Side-chain changes in a nanobody against a RelE/StbE toxin

The target is an addiction module toxin of the RelE/StbE family, from Thermodesulfobacteriota.

Target sequence: MIWRVEFDDRARKELRRLDRQAQANILRYLRDRICTPEDPRRFGDPLRKNMSGFWKYRTGPYRIICDIQECVVTVRIVRIGHRKNIYTT

Starting nanobody, numbered sequentially along the chain: QWQLVESGGGLVQAGGSLRLSCTASGFTFSISKMGWYRQTAGNEREWVALIIESGTAYYADSVKGRFTISRDNAKNTVYLQMNSLKPEDTAVYYCTATTIDYENYDIYEYWGQGTPVTVSS

This is the structural model for those sequences.
Amino acid sequence: MIWRVEFDDRARKELRRLDRQAQANILRYLRDRICTPEDPRRFGDPLRKNMSGFWKYRTGPYRIICDIQECVVTVRIVRIGHRKNIYTT
Amino acid sequence: QWQLVESGGGLVQAGGSLRLSCTASGFTFSISKMGWYRQTAGNEREWVALIIESGTAYYADSVKGRFTISRDNAKNTVYLQMNSLKPEDTAVYYCTATTIDYENYDIYEYWGQGTPVTVSS
């Protein structure tokens, strides 16, 4: 099965606020790493505490937080941002 | 406009071979992931093969060793060489492309119209 990527509305808004090069790099990272038959966890780190159950990817100064949904073979992107800002509300 | 056009389907005897082609237009082929799915009547579409930008190929277990996916970026074409065909390979074969939609900030999957393959015993 090939893993798919879907974006939450918040993550899409966060991506839109980044410059074009960052947008392109993040989208290519997700397509290249996630949209394959291989386990999407292999490049990520599990999050802890109040974000337990979520996973994080790193690409350059950016972080991508996702929910890996095994039943539907989908990685749902919930947050995208610079490492300094990703954990603020 | 994004378009994928499959060709090369037809009727072949079990044990035979067939080569499917899929020509792409309207997107950047060289940076897209290309693949094949198949569907039999009354069933969900089944993944068959994927080739990524670098040329690395992935296969479903049911076709490993018999099918080969390849790409020709100069012709914007992906191929599926199907050898040692079995009656259970009978299906409509769909070409797919996974690409980036920069307008909508999304990763999108495009589909061809499909090409029927019948493998007779």

All structures here are computed, so every effect on binding is a prediction rather than a measurement.

Q: In the starting parent sequence, Glu53 pairs with target Arg31 near Asp32, Tyr58 touches target Pro37 and Glu38, and Tyr105 meets target Arg12, Leu15, Arg16 and Gln23. Does a design with aspartate in place of Glu53, arginine in place of Tyr58 and proline in place of Tyr105 sacrifice binding strength?

A: No, predicted strength is about the same, and the parent sequence stays. Asp53 keeps the salt bridge and Arg58 adds one to target Glu38, perhaps offsetting Pro105's lost backbone hydrogen bond to target Arg12.

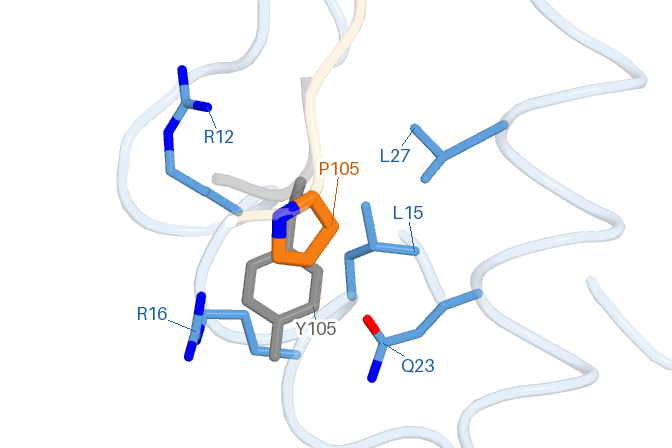
Proline (orange) in place of Tyr105 (gray), with target Arg12, Leu15, Arg16 and Gln23 in blue. Each close-up shows one of several predicted models, with close polar atoms joined by dashes; the text follows the consensus of the predictions, so the two can differ.

Q: In the binder's CDR3 loop, Ile100 rests on target Leu27, Arg28 and Arg31, and Ile107 on target Val5, Leu30 and Arg31. Assess whether glutamine in place of Ile100 with tryptophan in place of Ile107 damages binding.

A: It does; predicted binding suffers, and no reliable pose emerges. Tryptophan may be too bulky for this hydrophobic patch, though either change could be responsible.

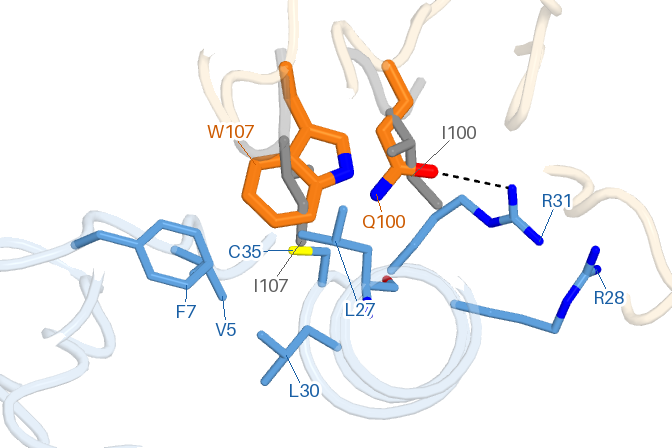
Tryptophan in place of Ile107 and glutamine in place of Ile100, near target Val5, Leu27 and Arg31.

Q: Binder Leu50 touches target Ile2, while Ile100 and Ile107 share target Arg31. Explain briefly how lysine in place of Leu50, glycine in place of Ile100 and glutamate in place of Ile107 change binding.

A: They erode predicted binding severely, leaving the binder's placement uncertain. Trading three hydrophobic side chains for two charges and a glycine probably strips away nonpolar packing.

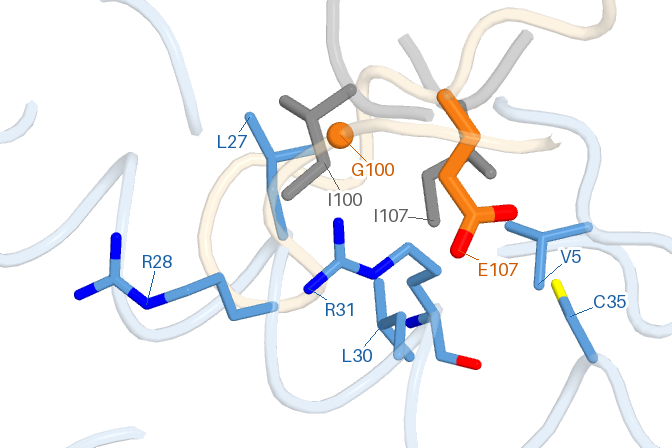
Glutamate in place of Ile107 and glycine in place of Ile100, overlaid on the parent's pose near target Leu27, Leu30 and Arg31.

Q: Binder Glu53 and Glu109 form salt bridges with target Arg31 and Arg4 respectively, and Ile107 contacts target Val5 and Leu30. Say whether aspartate in place of Glu53, valine in place of Ile107 and leucine in place of Glu109 hurt or help.

A: They hurt predicted binding badly, with no dependable pose. Aspartate was tolerated earlier, so suspicion falls on the shorter valine or the loss of Glu109's charge.

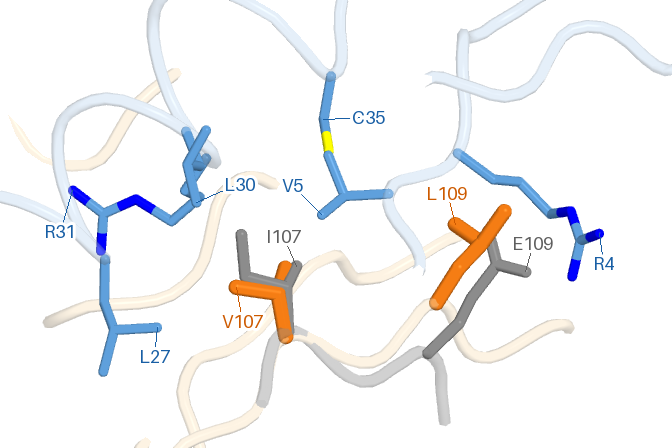
Valine in place of Ile107 and leucine in place of Glu109, near target Arg4, Val5 and Leu30.

Q: Binder Ile100 lies against target Leu27, Arg28 and Arg31, and Tyr105 against target Leu15, Arg16 and Gln23. Frankly, is threonine in place of Ile100 with asparagine in place of Tyr105 bad news for binding?

A: Yes, predicted binding suffers greatly, and the complex cannot be modeled with confidence. These small polar side chains probably cover the target's helical leucines poorly.

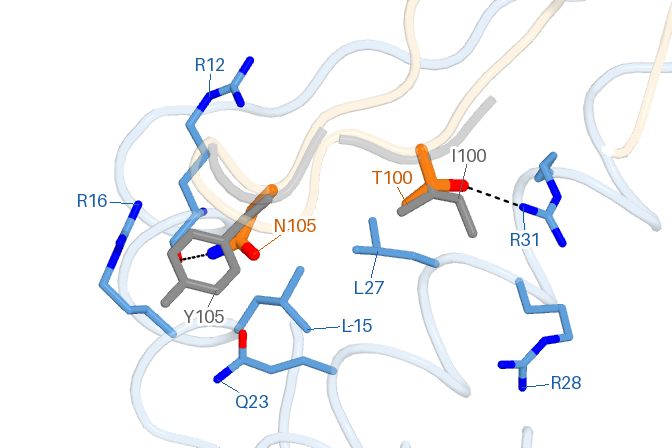
Asparagine in place of Tyr105 and threonine in place of Ile100, near target Leu15, Gln23 and Leu27.

Q: Binder Ile31 makes a backbone hydrogen bond to target Arg31, which binder Thr98 only grazes. What do threonine in place of Ile31 and tyrosine in place of Thr98 do to the strength of the complex?

A: Nothing notable is predicted, so the starting nanobody remains the parent sequence. Thr31 keeps the backbone bond, and Tyr98 reaches target Ile2 without evident benefit.

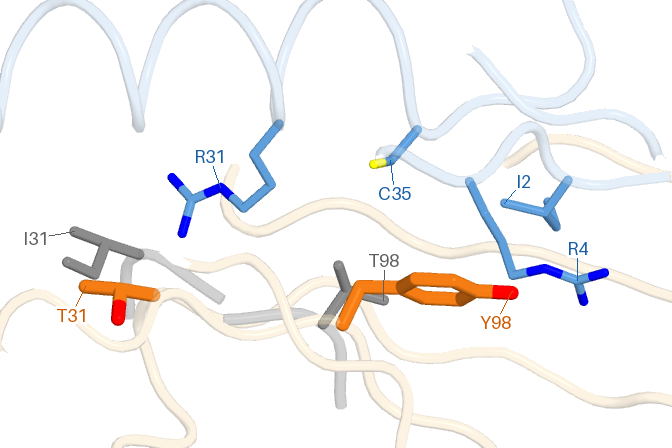
Tyrosine in place of Thr98 and threonine in place of Ile31, near target Ile2 and Arg31.

Q: Binder Tyr105 covers target Leu15, Arg16 and Gln23, and Asp106 forms a salt bridge with target Arg12. Does leucine in place of Tyr105 with glycine in place of Asp106 sacrifice binding strength?

A: No, predicted strength improves greatly, and this design becomes the parent sequence. Leu105 keeps tyrosine's contacts, including the backbone bond to target Arg12, while Gly106 merely brushes target Phe7, Arg12 and Leu27. Contacts alone do not explain the gain; leucine may fit more snugly, and glycine may let the loop settle.

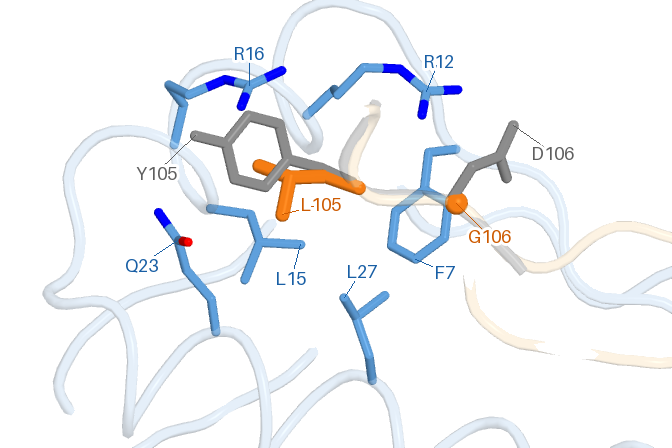
Leucine in place of Tyr105 and glycine in place of Asp106, near target Arg12, Leu15 and Gln23.

Q: Binder Glu53 leans on and pairs with target Arg31, and Gly106 skims target Arg12. Assess whether aspartate in place of both Glu53 and Gly106 damages binding.

A: It does; predicted binding suffers. Asp106 restores the bridge to target Arg12, but Asp53 loses target Arg31 while staying near the negative Asp32. That loss, or reduced loop flexibility, may outweigh the restored bridge.

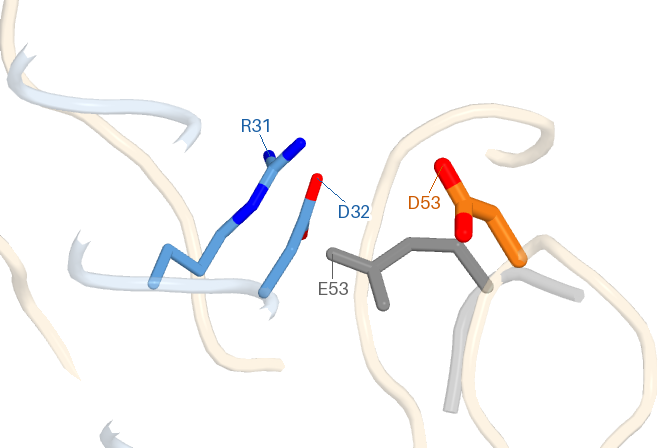
Aspartate in place of Glu53, beside target Arg31 and Asp32.

Q: Binder Tyr58 touches target Pro37 and Glu38, Asn104 has a backbone bond to target Arg12, and Gly106 grazes that arginine. Explain briefly how asparagine in place of Tyr58, tryptophan in place of Asn104 and leucine in place of Gly106 change binding.

A: They erode predicted binding sharply. Asn58 finds no lasting partner, Trp104 loses the backbone bond, and Leu106 hardly reaches target Arg12. The added bulk may distort the loop.

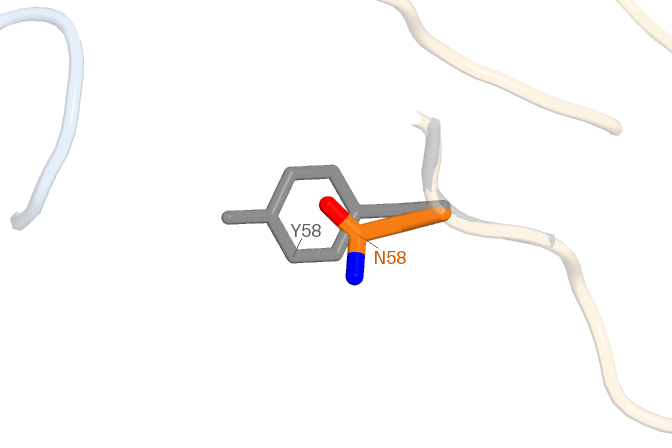
Asparagine in place of Tyr58, with the old binder overlaid on the new pose and no target residue close enough to draw.

Q: Binder Lys33 lies against target Arg31 and Cys35, and Asn104 has its backbone bond to target Arg12. Say whether alanine in place of Lys33 with serine in place of Asn104 hurts or helps.

A: It helps predicted binding, and both changes enter the parent sequence. Ala33 still touches target Arg31, Ser104 makes backbone bonds with target Arg12 and Arg16, and binder Glu53 gains a bridge to target Arg28. Removing a positive charge beside Arg31 may contribute, though neither change is isolated.

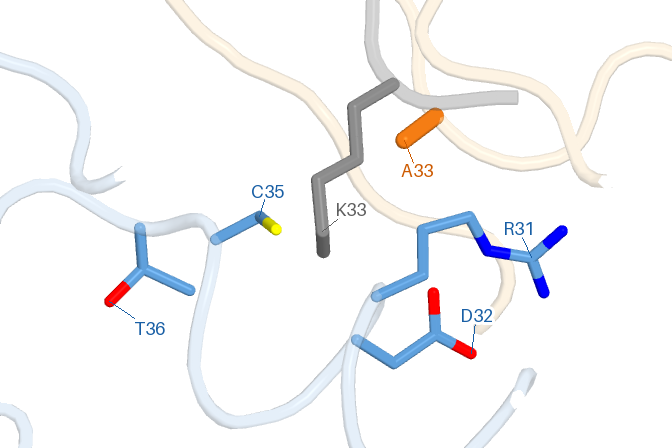
Alanine in place of Lys33, near target Arg31, Asp32 and Cys35.

Q: Binder Ala33 touches target Arg31, Glu53 pairs with target Arg28 and Arg31, and Ile100 contacts both arginines and target Leu27. What do tryptophan in place of Ala33, valine in place of Glu53 and glutamate in place of Ile100 do to the strength of the complex?

A: Nothing notable in the prediction, so the parent sequence stands. Trp33 spreads over target Arg31, Asp32, Cys35 and Thr36. Val53 gives up the salt bridges, but Glu100 takes them over while retaining isoleucine's packing partners, which may balance the exchange.

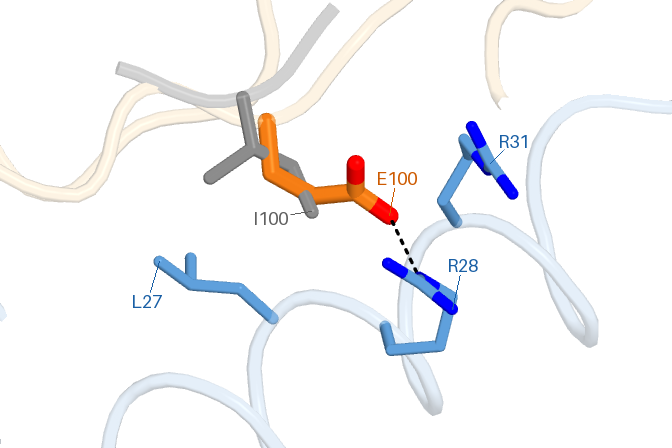
Glutamate in place of Ile100, beside target Leu27, Arg28 and Arg31.

Q: Binder Leu105 sits on target Leu15, Arg16 and Gln23, and Ile107 among target Val5, Leu27, Leu30 and Arg31. Does phenylalanine in place of Leu105 with serine in place of Ile107 sacrifice binding strength?

A: Yes, much predicted strength is sacrificed, and the pose becomes uncertain. An aromatic ring at 105 still allowed a pose in the starting nanobody, making the small, polar serine the likelier cause.

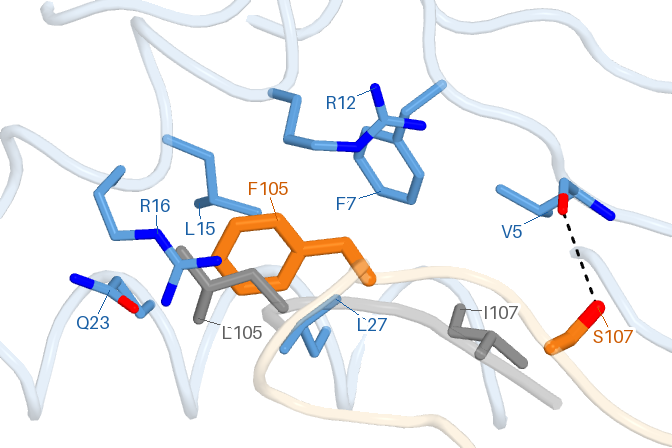
Phenylalanine in place of Leu105 and serine in place of Ile107, near target Val5, Leu15 and Leu27.

Q: Binder Glu53 now bridges target Arg28 and Arg31, while Gly106 lightly contacts target Phe7, Arg12 and Leu27. Assess whether aspartate in place of both Glu53 and Gly106 damages binding in this parent sequence.

A: It does; predicted binding suffers again, although Asp53 keeps both bridges and Asp106 adds one to target Arg12. Binder Glu103 loses a backbone bond to target Arg16 and Ile107 leaves target Leu27, suggesting that glycine lets the loop sit better.

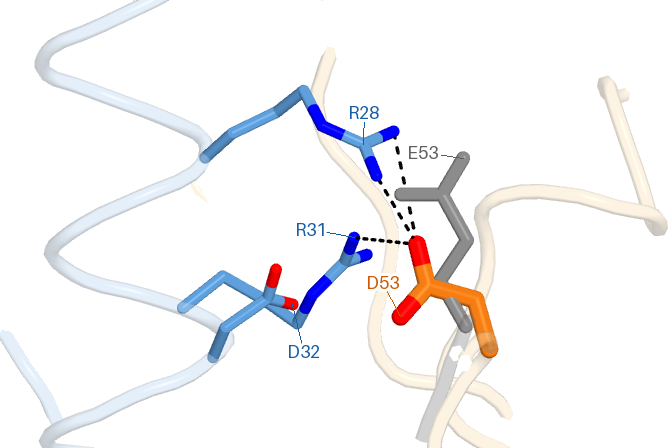
Aspartate in place of Glu53, beside target Arg28, Arg31 and Asp32.

Q: Binder Tyr58 lies along target Thr36, Pro37 and Glu38, and Leu105 on target Leu15, Arg16 and Gln23. Explain briefly how arginine in place of Tyr58 and tyrosine in place of Leu105 change binding.

A: They erode predicted binding heavily. Arg58 pairs with target Glu38, while Tyr105 keeps the packing but loses the backbone bond to target Arg12. Binder Glu103 also loses its bond to target Arg16, so the larger ring may displace the loop.

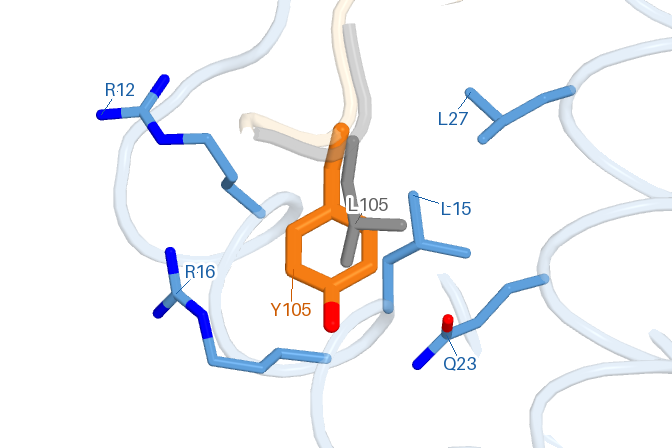
Tyrosine in place of Leu105, near target Arg12, Leu15, Arg16 and Gln23.

Q: Binder Tyr58 contacts the target loop around Pro37, and Ile107 nestles against target Val5, Leu27, Leu30 and Arg31. Say whether asparagine in place of Tyr58 with aspartate in place of Ile107 hurts or helps.

A: It hurts predicted binding greatly, and no trustworthy pose results. Burying a carboxylate among hydrophobic residues is probably costly, and losing the tyrosine may add to that.

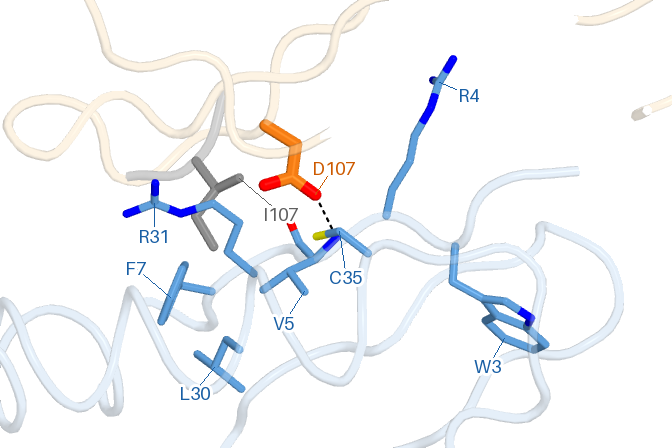
Aspartate in place of Ile107, near target Val5, Phe7, Leu30 and Arg31.

Q: Binder Ser104 has backbone bonds to target Arg12 and Arg16, Leu105 touches target Leu15, and Ile107 meets target Val5 and Leu30. Frankly, are aspartate in place of Ser104, phenylalanine in place of Leu105 and serine in place of Ile107 bad news for binding?

A: Yes, predicted binding falls steeply, with no settled placement. An acid near the target's arginines apparently cannot compensate for the other two changes.

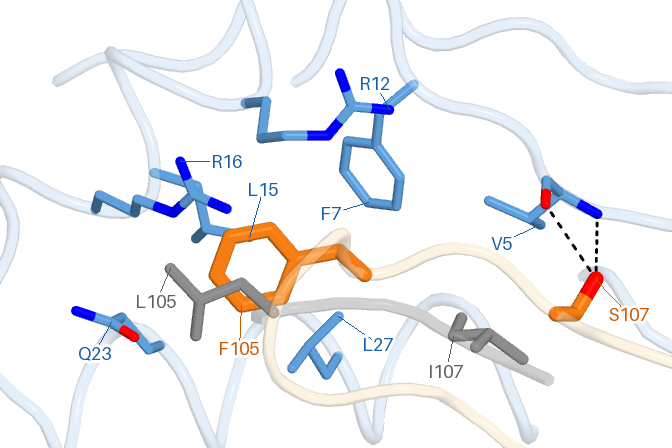
Phenylalanine in place of Leu105 and serine in place of Ile107, near target Val5, Arg12 and Leu15.

Q: Binder Ile31 now lacks a consistent partner, Ile52 just reaches target Asp32, and Tyr58 covers target Thr36, Pro37 and Glu38. What do aspartate in place of Ile31, leucine in place of Ile52 and arginine in place of Tyr58 do to the strength of the complex?

A: They are predicted to strengthen it, and all three join the parent sequence. Asp31 makes a backbone bond to target Arg31, Leu52 rests against target Asp32, and Arg58 pairs with target Glu38 despite the target's nearby Arg42. Binder Tyr37 also gains a hydrogen bond to the backbone of target Ile2. Any of these could contribute.

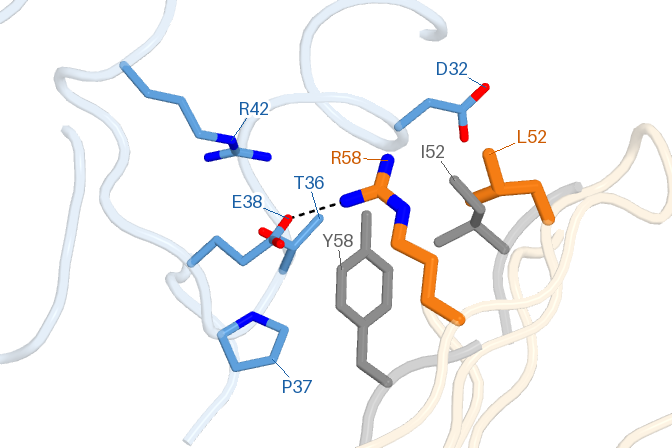
Arginine in place of Tyr58 and leucine in place of Ile52, near target Asp32, Glu38 and Arg42.

Q: Binder Ile100 still contacts target Leu27, Arg28 and Arg31, and Ile107 the patch around target Val5 and Leu30. Does glutamine in place of Ile100 with tryptophan in place of Ile107 sacrifice binding strength in this parent sequence?

A: Yes, a great deal of predicted strength is lost, along with any reliable pose. Gains elsewhere apparently cannot offset a poor fit here.

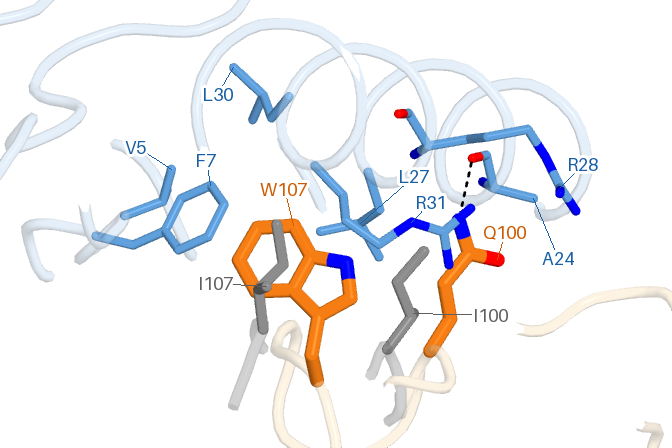
Tryptophan in place of Ile107 and glutamine in place of Ile100, near target Val5, Leu27, Leu30 and Arg31.

The best design overall carries Asp31, Ala33, Leu52, Arg58, Ser104, Leu105 and Gly106, and is predicted to bind far better than the starting nanobody.

Its sequence: QWQLVESGGGLVQAGGSLRLSCTASGFTFSDSAMGWYRQTAGNEREWVALILESGTARYADSVKGRFTISRDNAKNTVYLQMNSLKPEDTAVYYCTATTIDYESLGIYEYWGQGTPVTVSS

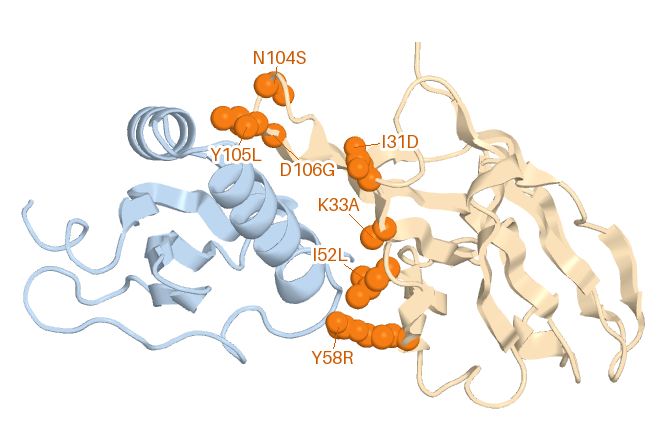
The whole final complex, with the target pale blue, the binder pale orange and the changed side chains as orange spheres.

The predictions favor a binder whose CDR3 lays aliphatic side chains against the target's helices: Ile107 on target Val5, Leu27, Leu30 and Arg31, Leu105 on target Leu15, Arg16 and Gln23, and Ile100 on target Leu27, Arg28 and Arg31. Glutamate also serves at 100 in one combination. Small residues at binder positions 104 and 106 are favored, along with backbone hydrogen bonds to target Arg12.

Around this core, the predictions favor binder Glu53 and Ala33 facing target Arg31 and, as a group, binder Asp31, Leu52 and Arg58 against target Arg31, Asp32 and Glu38. They disfavor tyrosine in place of Leu105, and giving up Gly106 for bulk or a salt bridge. Above all, they favor keeping Ile107: although it is never changed alone, every design that replaces it is predicted to bind less well.